User: Which surface of the addiction module antidote protein does this antibody Fv cover?

Target: MTETTHKNTIEQVNGLTEIAEYMQDEELTTALTFIAKIILKPDIPLNVATVEIVRLQAIAAKMSFRATWMANVDKNDRGKKNIYYTAAEAINNLVSALKYTIR

Starting Fv: VH: QVQLVQSGAEVKKPGASVKVSCKASGYDFDDYYMHWVRQAPGQGLEWMGYILPVLGRTKYAQNFQDRVTMTRDTSISTAYMELSRLRSDDTAVYYCARLVWGGRRDRRDYWGQGTTVTVSS VL: DIVMSQSPSSLSASVGDRVTITCKSSQSLYFKPSGRNLLAWYQQKPGKSPKLLIYWASNRASGVPDRFSGSGSGTDFTLTISSLQPEDFATYYCQQRSLGLTFGQGTKLEIK

The predicted pose of the binder on its target:
């Protein structure tokens, strides 16, 4: 709602986009570009924002699964496991911020 | 009918800069990475970098890191590539391209027609 | 930095021939989380923009004839043209997308 809160939300999207590029995750990058378009406009359509929040929640669940899968398949990818857990946590924090802002 | 239309040919002297434009149509410009690739006469393809228009995020190839700047104007769906401190071996055709990412929304590349930049003394 | 090496640098072939072009990367292009090899093949004719043929090592791009196929994994990749047509004489490039983007030096395919 405040200019500072809006700026922090954009910074979170930018940071997540960097993570998504590193992970080569097209679905996350797609969702983040749609969210960026929404938060860069002053009037967020509620129905559009709600659909994108649900999409982000589904992606967070997939990231948690990928983190578990990486731990079970290849212990040498420990850094990649950490980034998937970090991504899921960051997505959930962004979802919480968006739900507060849209209310 | 995705289209990428680039600015016209340029002739420059060593030490100058060039700025090539790429106007996109037929799709949502903000949502897709725009890449820049060049090709010197008789040579292969060389990737220069990309920009994500919605955020203005860039990544540059290491060889161009200190001389290239990629920007965009989302209001006119146009991407720009500026190369500074030009040398004669920067003579090339410069392409913008929306390269396939994979996944559901991206099954085909789209390339601009190319912009010839000639650097001569 | 991933180095891409193509072989051969050039070759001559006749219409109807089966042609194989190879590409070797200095590092594995296999991306374990997606199970994909981040390798593409391009065709370029003189004076024209490059045309994507294959992405993810083996997936044909939209509108590409089925005589073009890609195979391989890890560091070794192959483009096969099963029966050359007159329009297939061009230069072919492989491209990695694992760490930035890097093209191979190209393979020029000429009519015999």

Advisor: A mostly helical face, with acidic Glu21 and Glu26 and basic Lys37. Numbering is sequential along each chain; binder residues are marked heavy or light, and the rest are the target's. All structures and outcomes here are computed predictions, plausible but untested.

User: What does light S34Y do in the first round?

Advisor: The serine has no stable contact. The variant comes out far behind in the prediction, with no reliable pose to explain why.

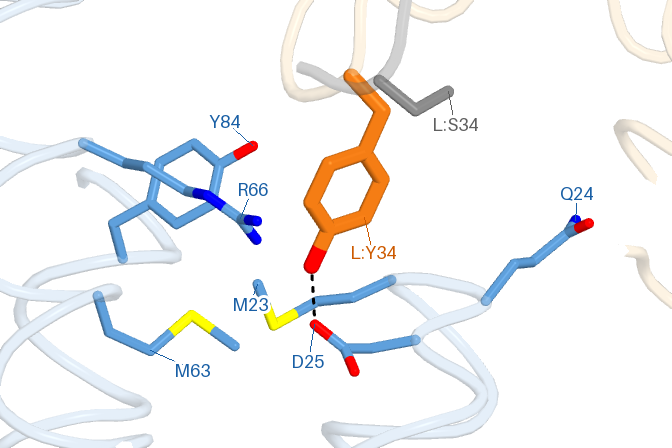
Light S34Y near Asp25 and Arg66, with the old side chain gray, the new orange and target residues blue. These views use one predicted model apiece and draw its polar contacts as dashes; a bond that most other predictions lack is treated as absent in the text.

User: And light R97N with G100L?

Advisor: The arginine grazes Gln24, and the glycine holds nothing. The pair comes out ahead and becomes the baseline. Neither new residue makes steady contact, but light Leu99 now meets Glu21, suggesting an indirect effect on the loop.

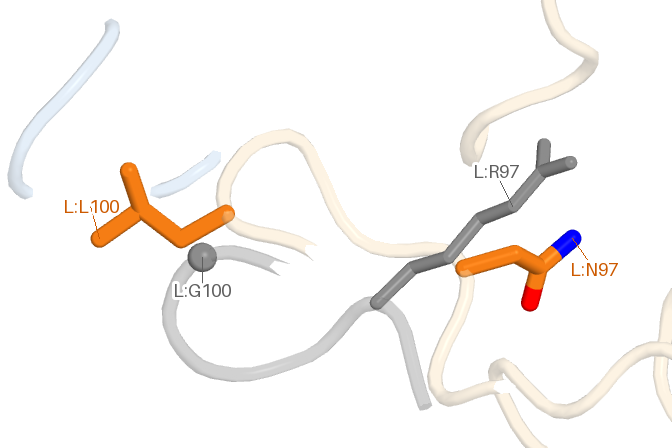
Light R97N and G100L, with the old binder overlaid on the new pose.

User: What about heavy L99R with light F31Y and S34Y?

Advisor: Only the phenylalanine has a steady partner, Gln24. The prediction puts this trio ahead, so it carries forward. The pose shifts: heavy Arg99 forms a salt bridge with Glu26, both tyrosines hydrogen-bond to Asp25, and light Tyr34 also lies against Glu27 and Lys62. Hydroxyls suit a carboxylate, though light S34Y's earlier loss suggests that context matters.

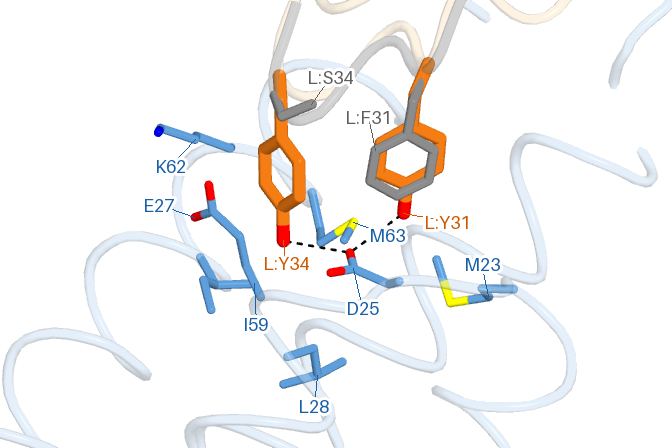
Light F31Y and S34Y near Asp25, Glu27 and Lys62, with the old binder on the new pose.

User: How do heavy L52V and R57K fare with light R36N?

Advisor: The leucine touches Thr33, heavy Arg57 spans Asn14, Thr17, Glu18 and Glu21, and light Arg36 pairs with Glu27. This round falls far behind, without a dependable pose. Disrupted salt bridges may contribute, but no substitution is isolated.

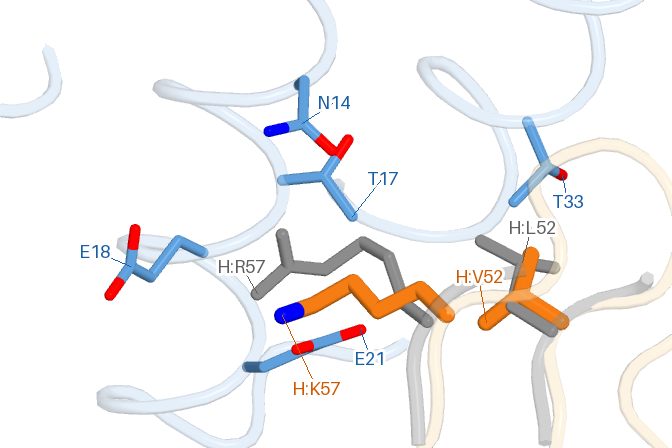
Heavy L52V and R57K on the earlier pose, near Asn14, Glu21 and Thr33.

User: What happens with light L100G?

Advisor: The leucine rests against Gln24 in the baseline. Reverting it leaves the design far behind. Glycine only brushes Gln24, so the leucine probably supplies useful packing or steadies the loop.

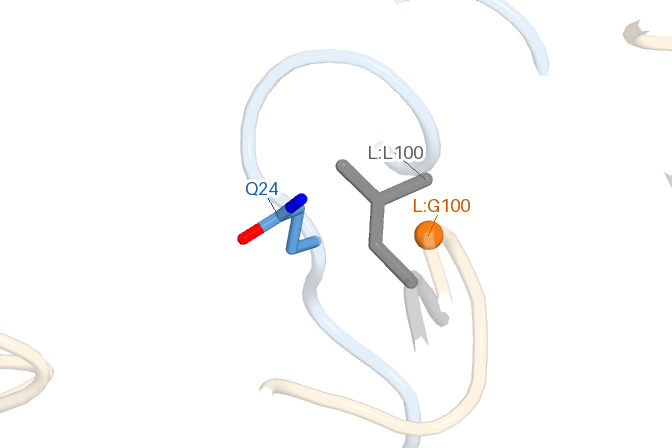
Light L100G beside Gln24.

User: And light Y34K with R36K?

Advisor: The tyrosine contacts Asp25, Glu27 and Lys62, while the arginine pairs with Glu27. The result is about level, and the baseline stays. Light Lys36 has no steady partner, but light Lys34 takes over the Glu27 salt bridge, which may compensate.

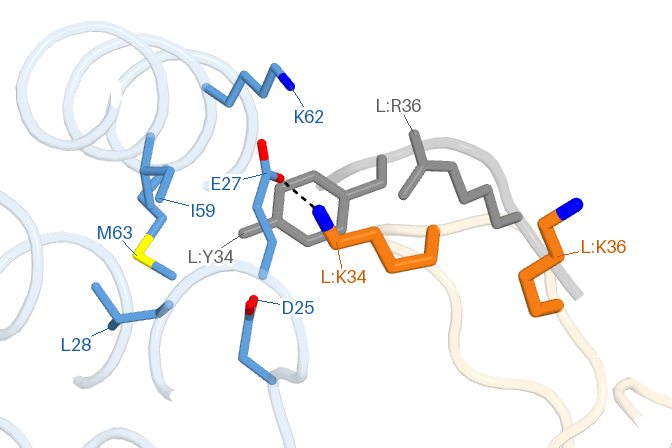
Light Y34K and R36K near Asp25, Glu27 and Lys62.

User: What does light L99H do?

Advisor: The leucine sits against Glu21, Gln24 and Glu26. Histidine comes out far behind. It just skims Gln24, and light Ser98 loses its hydrogen bond there, suggesting that the polar ring fits poorly.

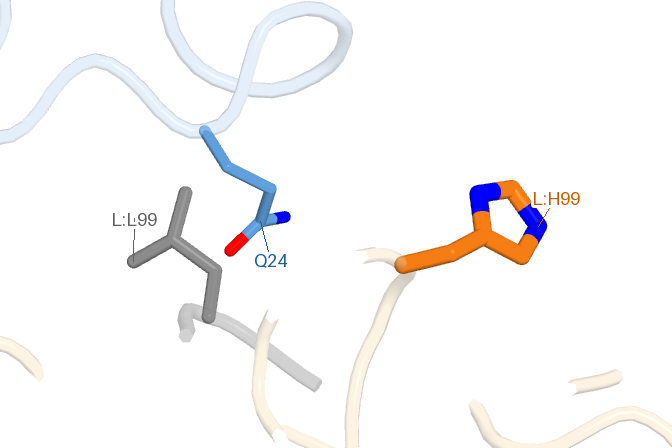
Light L99H beside Gln24, with the old binder on the new pose.

User: How about heavy D31Y with W101L?

Advisor: The aspartate contacts Thr33 and Phe34 and pairs with Lys37; the tryptophan grazes Glu26 and Thr30. The variant lands far behind and cannot be placed reliably. Removing the charge facing Lys37 is one possible cause.

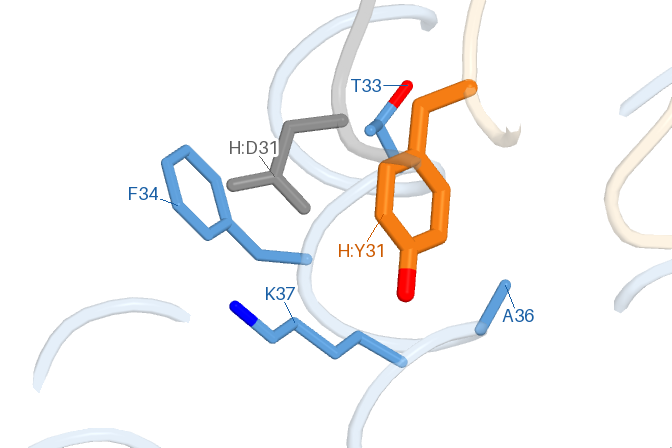
Heavy D31Y near Thr33, Phe34 and Lys37.

User: And heavy Y33K with light P33Y?

Advisor: The tyrosine hydrogen-bonds to Glu21 and touches Thr29; the proline nestles against Met63, Arg66 and Tyr84. Together the substitutions come out far behind. With no trustworthy pose, either could be responsible.

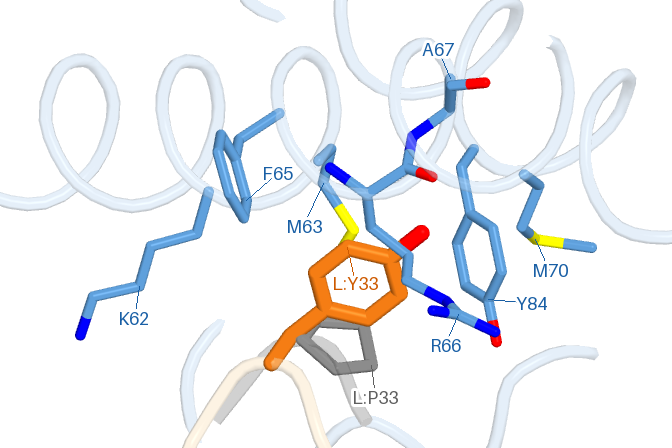
Light P33Y on the earlier pose, near Met63, Arg66 and Tyr84.

User: What comes of heavy G102R with light S98H?

Advisor: The glycine skims Glu26 and Glu27, and the serine hydrogen-bonds to Gln24. The prediction places the pair far behind. The arginine hardly reaches Glu27, the histidine bonds to Gln24's backbone, and heavy-chain packing on Phe34 is lost. Added bulk may displace the loops.

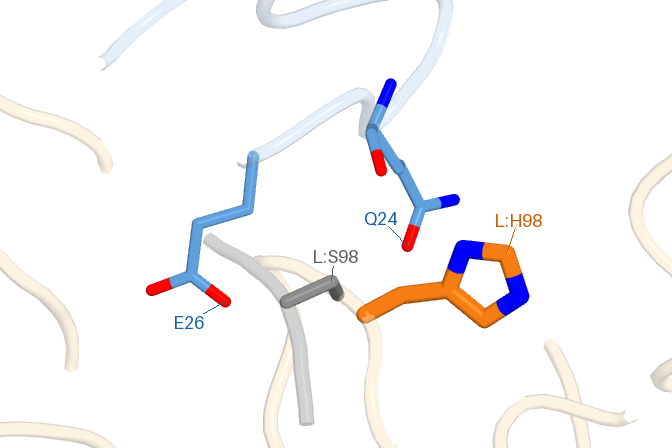
Light S98H near Gln24 and Glu26.

User: What about heavy L55T with light Y34N and L100T?

Advisor: Heavy Leu55 covers Thr17 and Ala36, light Tyr34 meets Asp25, Glu27 and Lys62, and light Leu100 touches Gln24. This set ends far behind, its pose uncertain. Smaller polar side chains plausibly give up too much packing.

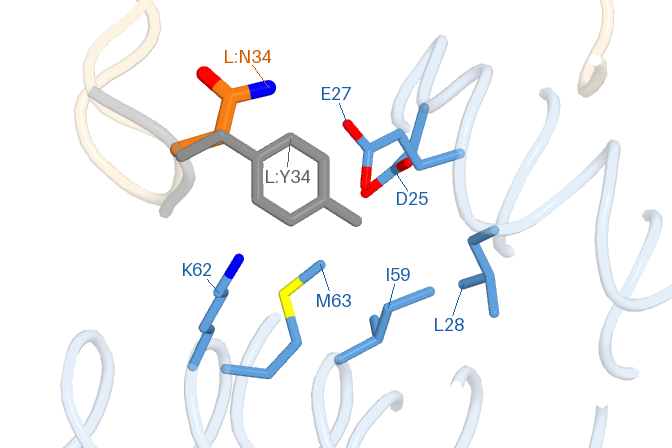
Light Y34N on the earlier pose, near Asp25, Glu27 and Lys62.

User: And heavy R99L?

Advisor: The arginine forms a salt bridge with Glu26. Leucine comes out roughly even, so the baseline keeps arginine. The leucine makes no stable contact, but light Trp56 gains a hydrogen bond to Glu26 and heavy Trp101 reaches Asp25. The bridge appears dispensable.

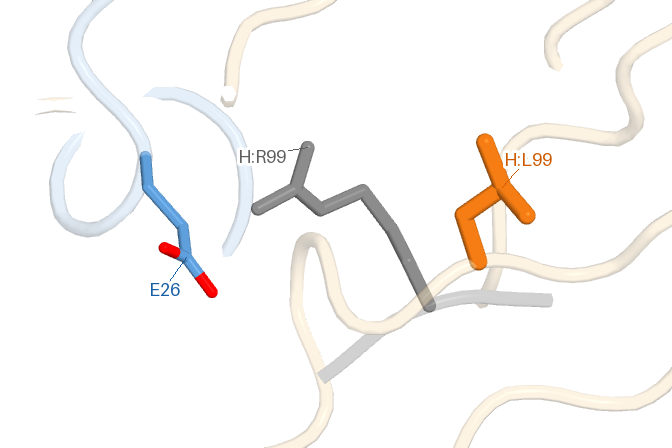
Heavy R99L beside Glu26.

User: What does light L38Y do?

Advisor: The leucine has no steady partner in the baseline. Tyrosine moves ahead and is kept. It lies against Glu26, while heavy Trp101 gains contacts with Gln24 and Asp25 and a hydrogen bond to Thr29. This snugger fit seems to outweigh losses that include heavy Arg99's salt bridge.

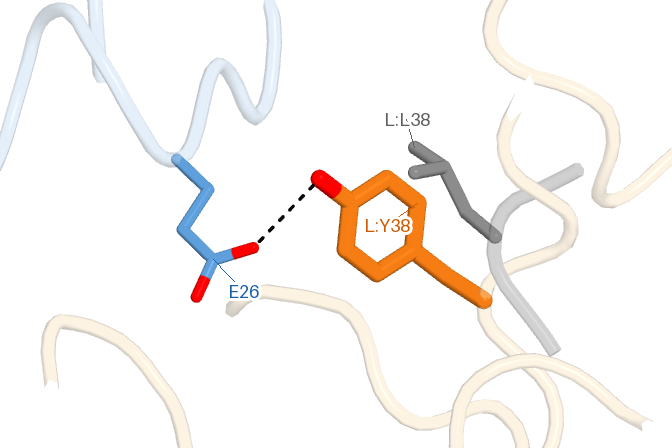
Light L38Y beside Glu26.

User: How do heavy W101Y and G102T fare with light Y31F?

Advisor: The tryptophan spans Gln24 to Glu26 and bonds to Thr29, the glycine's backbone bonds to Glu26, and the tyrosine to Asp25. The variant comes out behind. Threonine adds Glu26 contacts, but heavy Tyr101 keeps only Glu26, and phenylalanine cannot hydrogen-bond to Asp25. The losses probably exceed the gain.

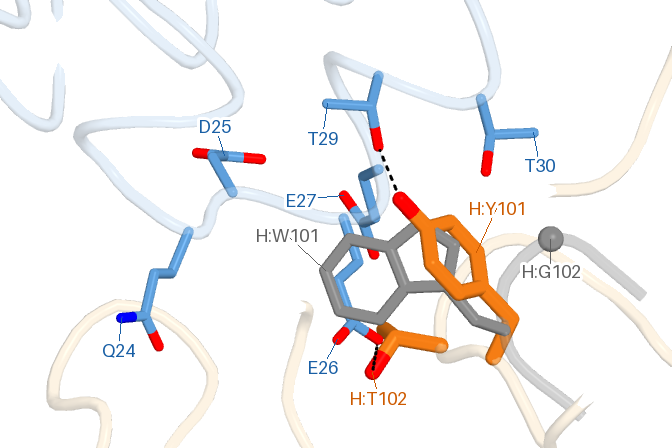
Heavy W101Y and G102T near Gln24, Asp25, Glu26 and Thr29.

User: And heavy R57S?

Advisor: The arginine bonds to Asn14, lies along Thr17 and Glu18, and pairs with Glu21. Serine drops the design far behind. It retains only the Asn14 bond, and the pose shifts, suggesting that arginine's reach and charge anchor this helix.

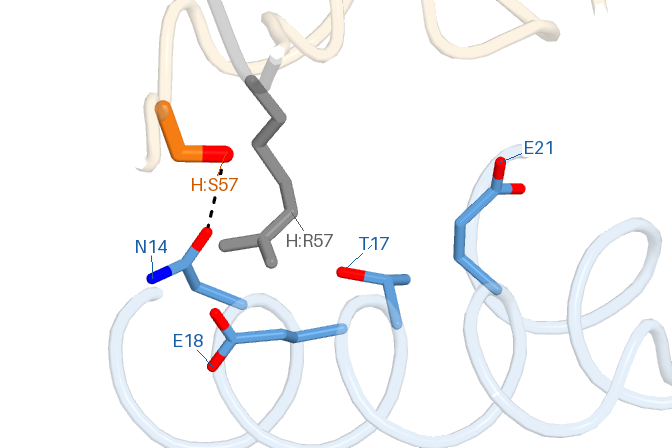
Heavy R57S near Asn14, Thr17, Glu18 and Glu21.

User: What about heavy R104N with light P33W?

Advisor: The arginine pairs with Glu52 and touches Thr30, Phe34 and the like-charged Arg55; the proline meets Arg66 and Tyr84. This pair falls behind. Asparagine holds nothing, while tryptophan trades Tyr84 for Phe65 and Trp69. Losing the arginine's contacts may matter, though the effects are not separated.

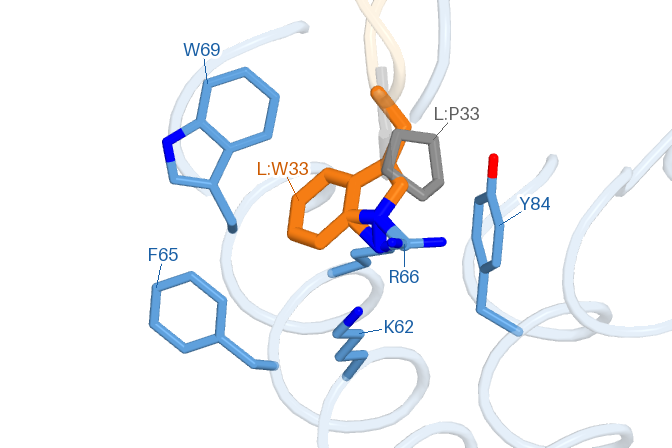
Light P33W near Phe65, Arg66, Trp69 and Tyr84.

User: And heavy D31F and R104E with light Y34Q?

Advisor: The aspartate pairs with Lys37, the arginine with Glu52, and the tyrosine bonds to Asp25. In the prediction, this round is far behind. Phenylalanine touches Thr33, Phe34 and Lys37 without a salt bridge, glutamate finds no partner, and glutamine only brushes Asp25 and Glu27. Lost charge pairing is a likely contributor.

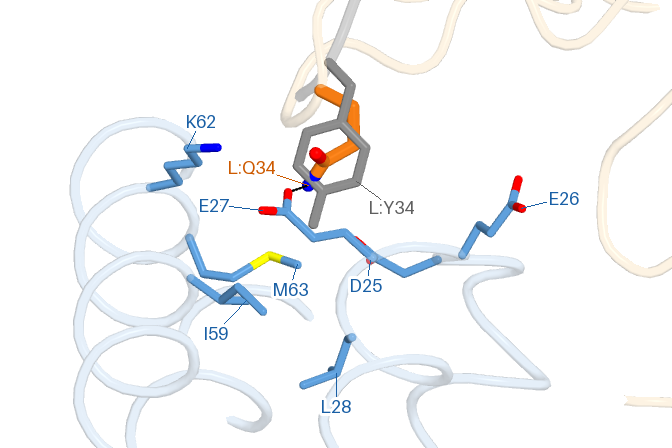
Light Y34Q near Asp25, Glu27 and Lys62.

User: Which design is best overall?

Advisor: The one carrying heavy L99R and light F31Y, S34Y, L38Y, R97N and G100L. It comes out far ahead of the start, with a confidently predicted interface.

Final Fv: VH: QVQLVQSGAEVKKPGASVKVSCKASGYDFDDYYMHWVRQAPGQGLEWMGYILPVLGRTKYAQNFQDRVTMTRDTSISTAYMELSRLRSDDTAVYYCARRVWGGRRDRRDYWGQGTTVTVSS VL: DIVMSQSPSSLSASVGDRVTITCKSSQSLYYKPYGRNYLAWYQQKPGKSPKLLIYWASNRASGVPDRFSGSGSGTDFTLTISSLQPEDFATYYCQQNSLLLTFGQGTKLEIK

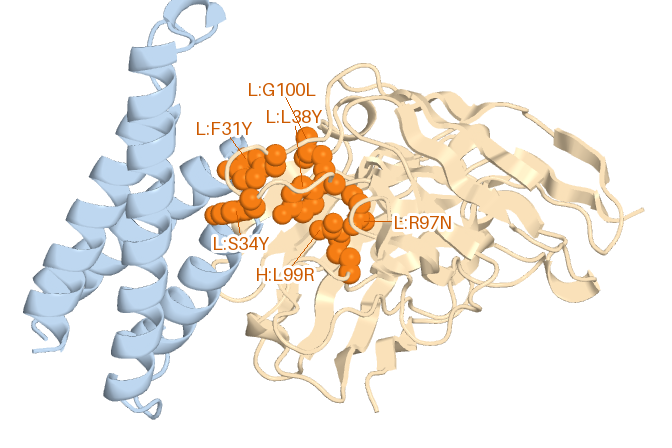
The final complex, with the target pale blue, the binder pale orange and changed side chains as orange spheres.

User: What does this target want from a binder?

Advisor: The predictions favor close packing around Gln24, Asp25 and Glu26, flanked by complementary charges. Single substitutions give the clearest support: long, positive heavy Arg57 at Glu21, aliphatic light Leu99 and Leu100 around Glu21 and Gln24, and aromatic light Tyr38 against Glu26.

Combined substitutions suggest, less firmly, keeping acidic heavy Asp31 at Lys37, basic heavy Arg104 at Glu52, broad heavy Trp101 across the center and compact light Pro33 by Tyr84. Hydroxyls appear useful from heavy Tyr33 to Glu21 and from light Tyr31 and Tyr34 to Asp25. Heavy position 99 tolerates leucine, and light positions 34 and 36 tolerate lysines together.

The predictions disfavor shortening the anchors, removing their charges or putting histidine at light position 99, and possibly also adding bulk at heavy Gly102 or light Ser98.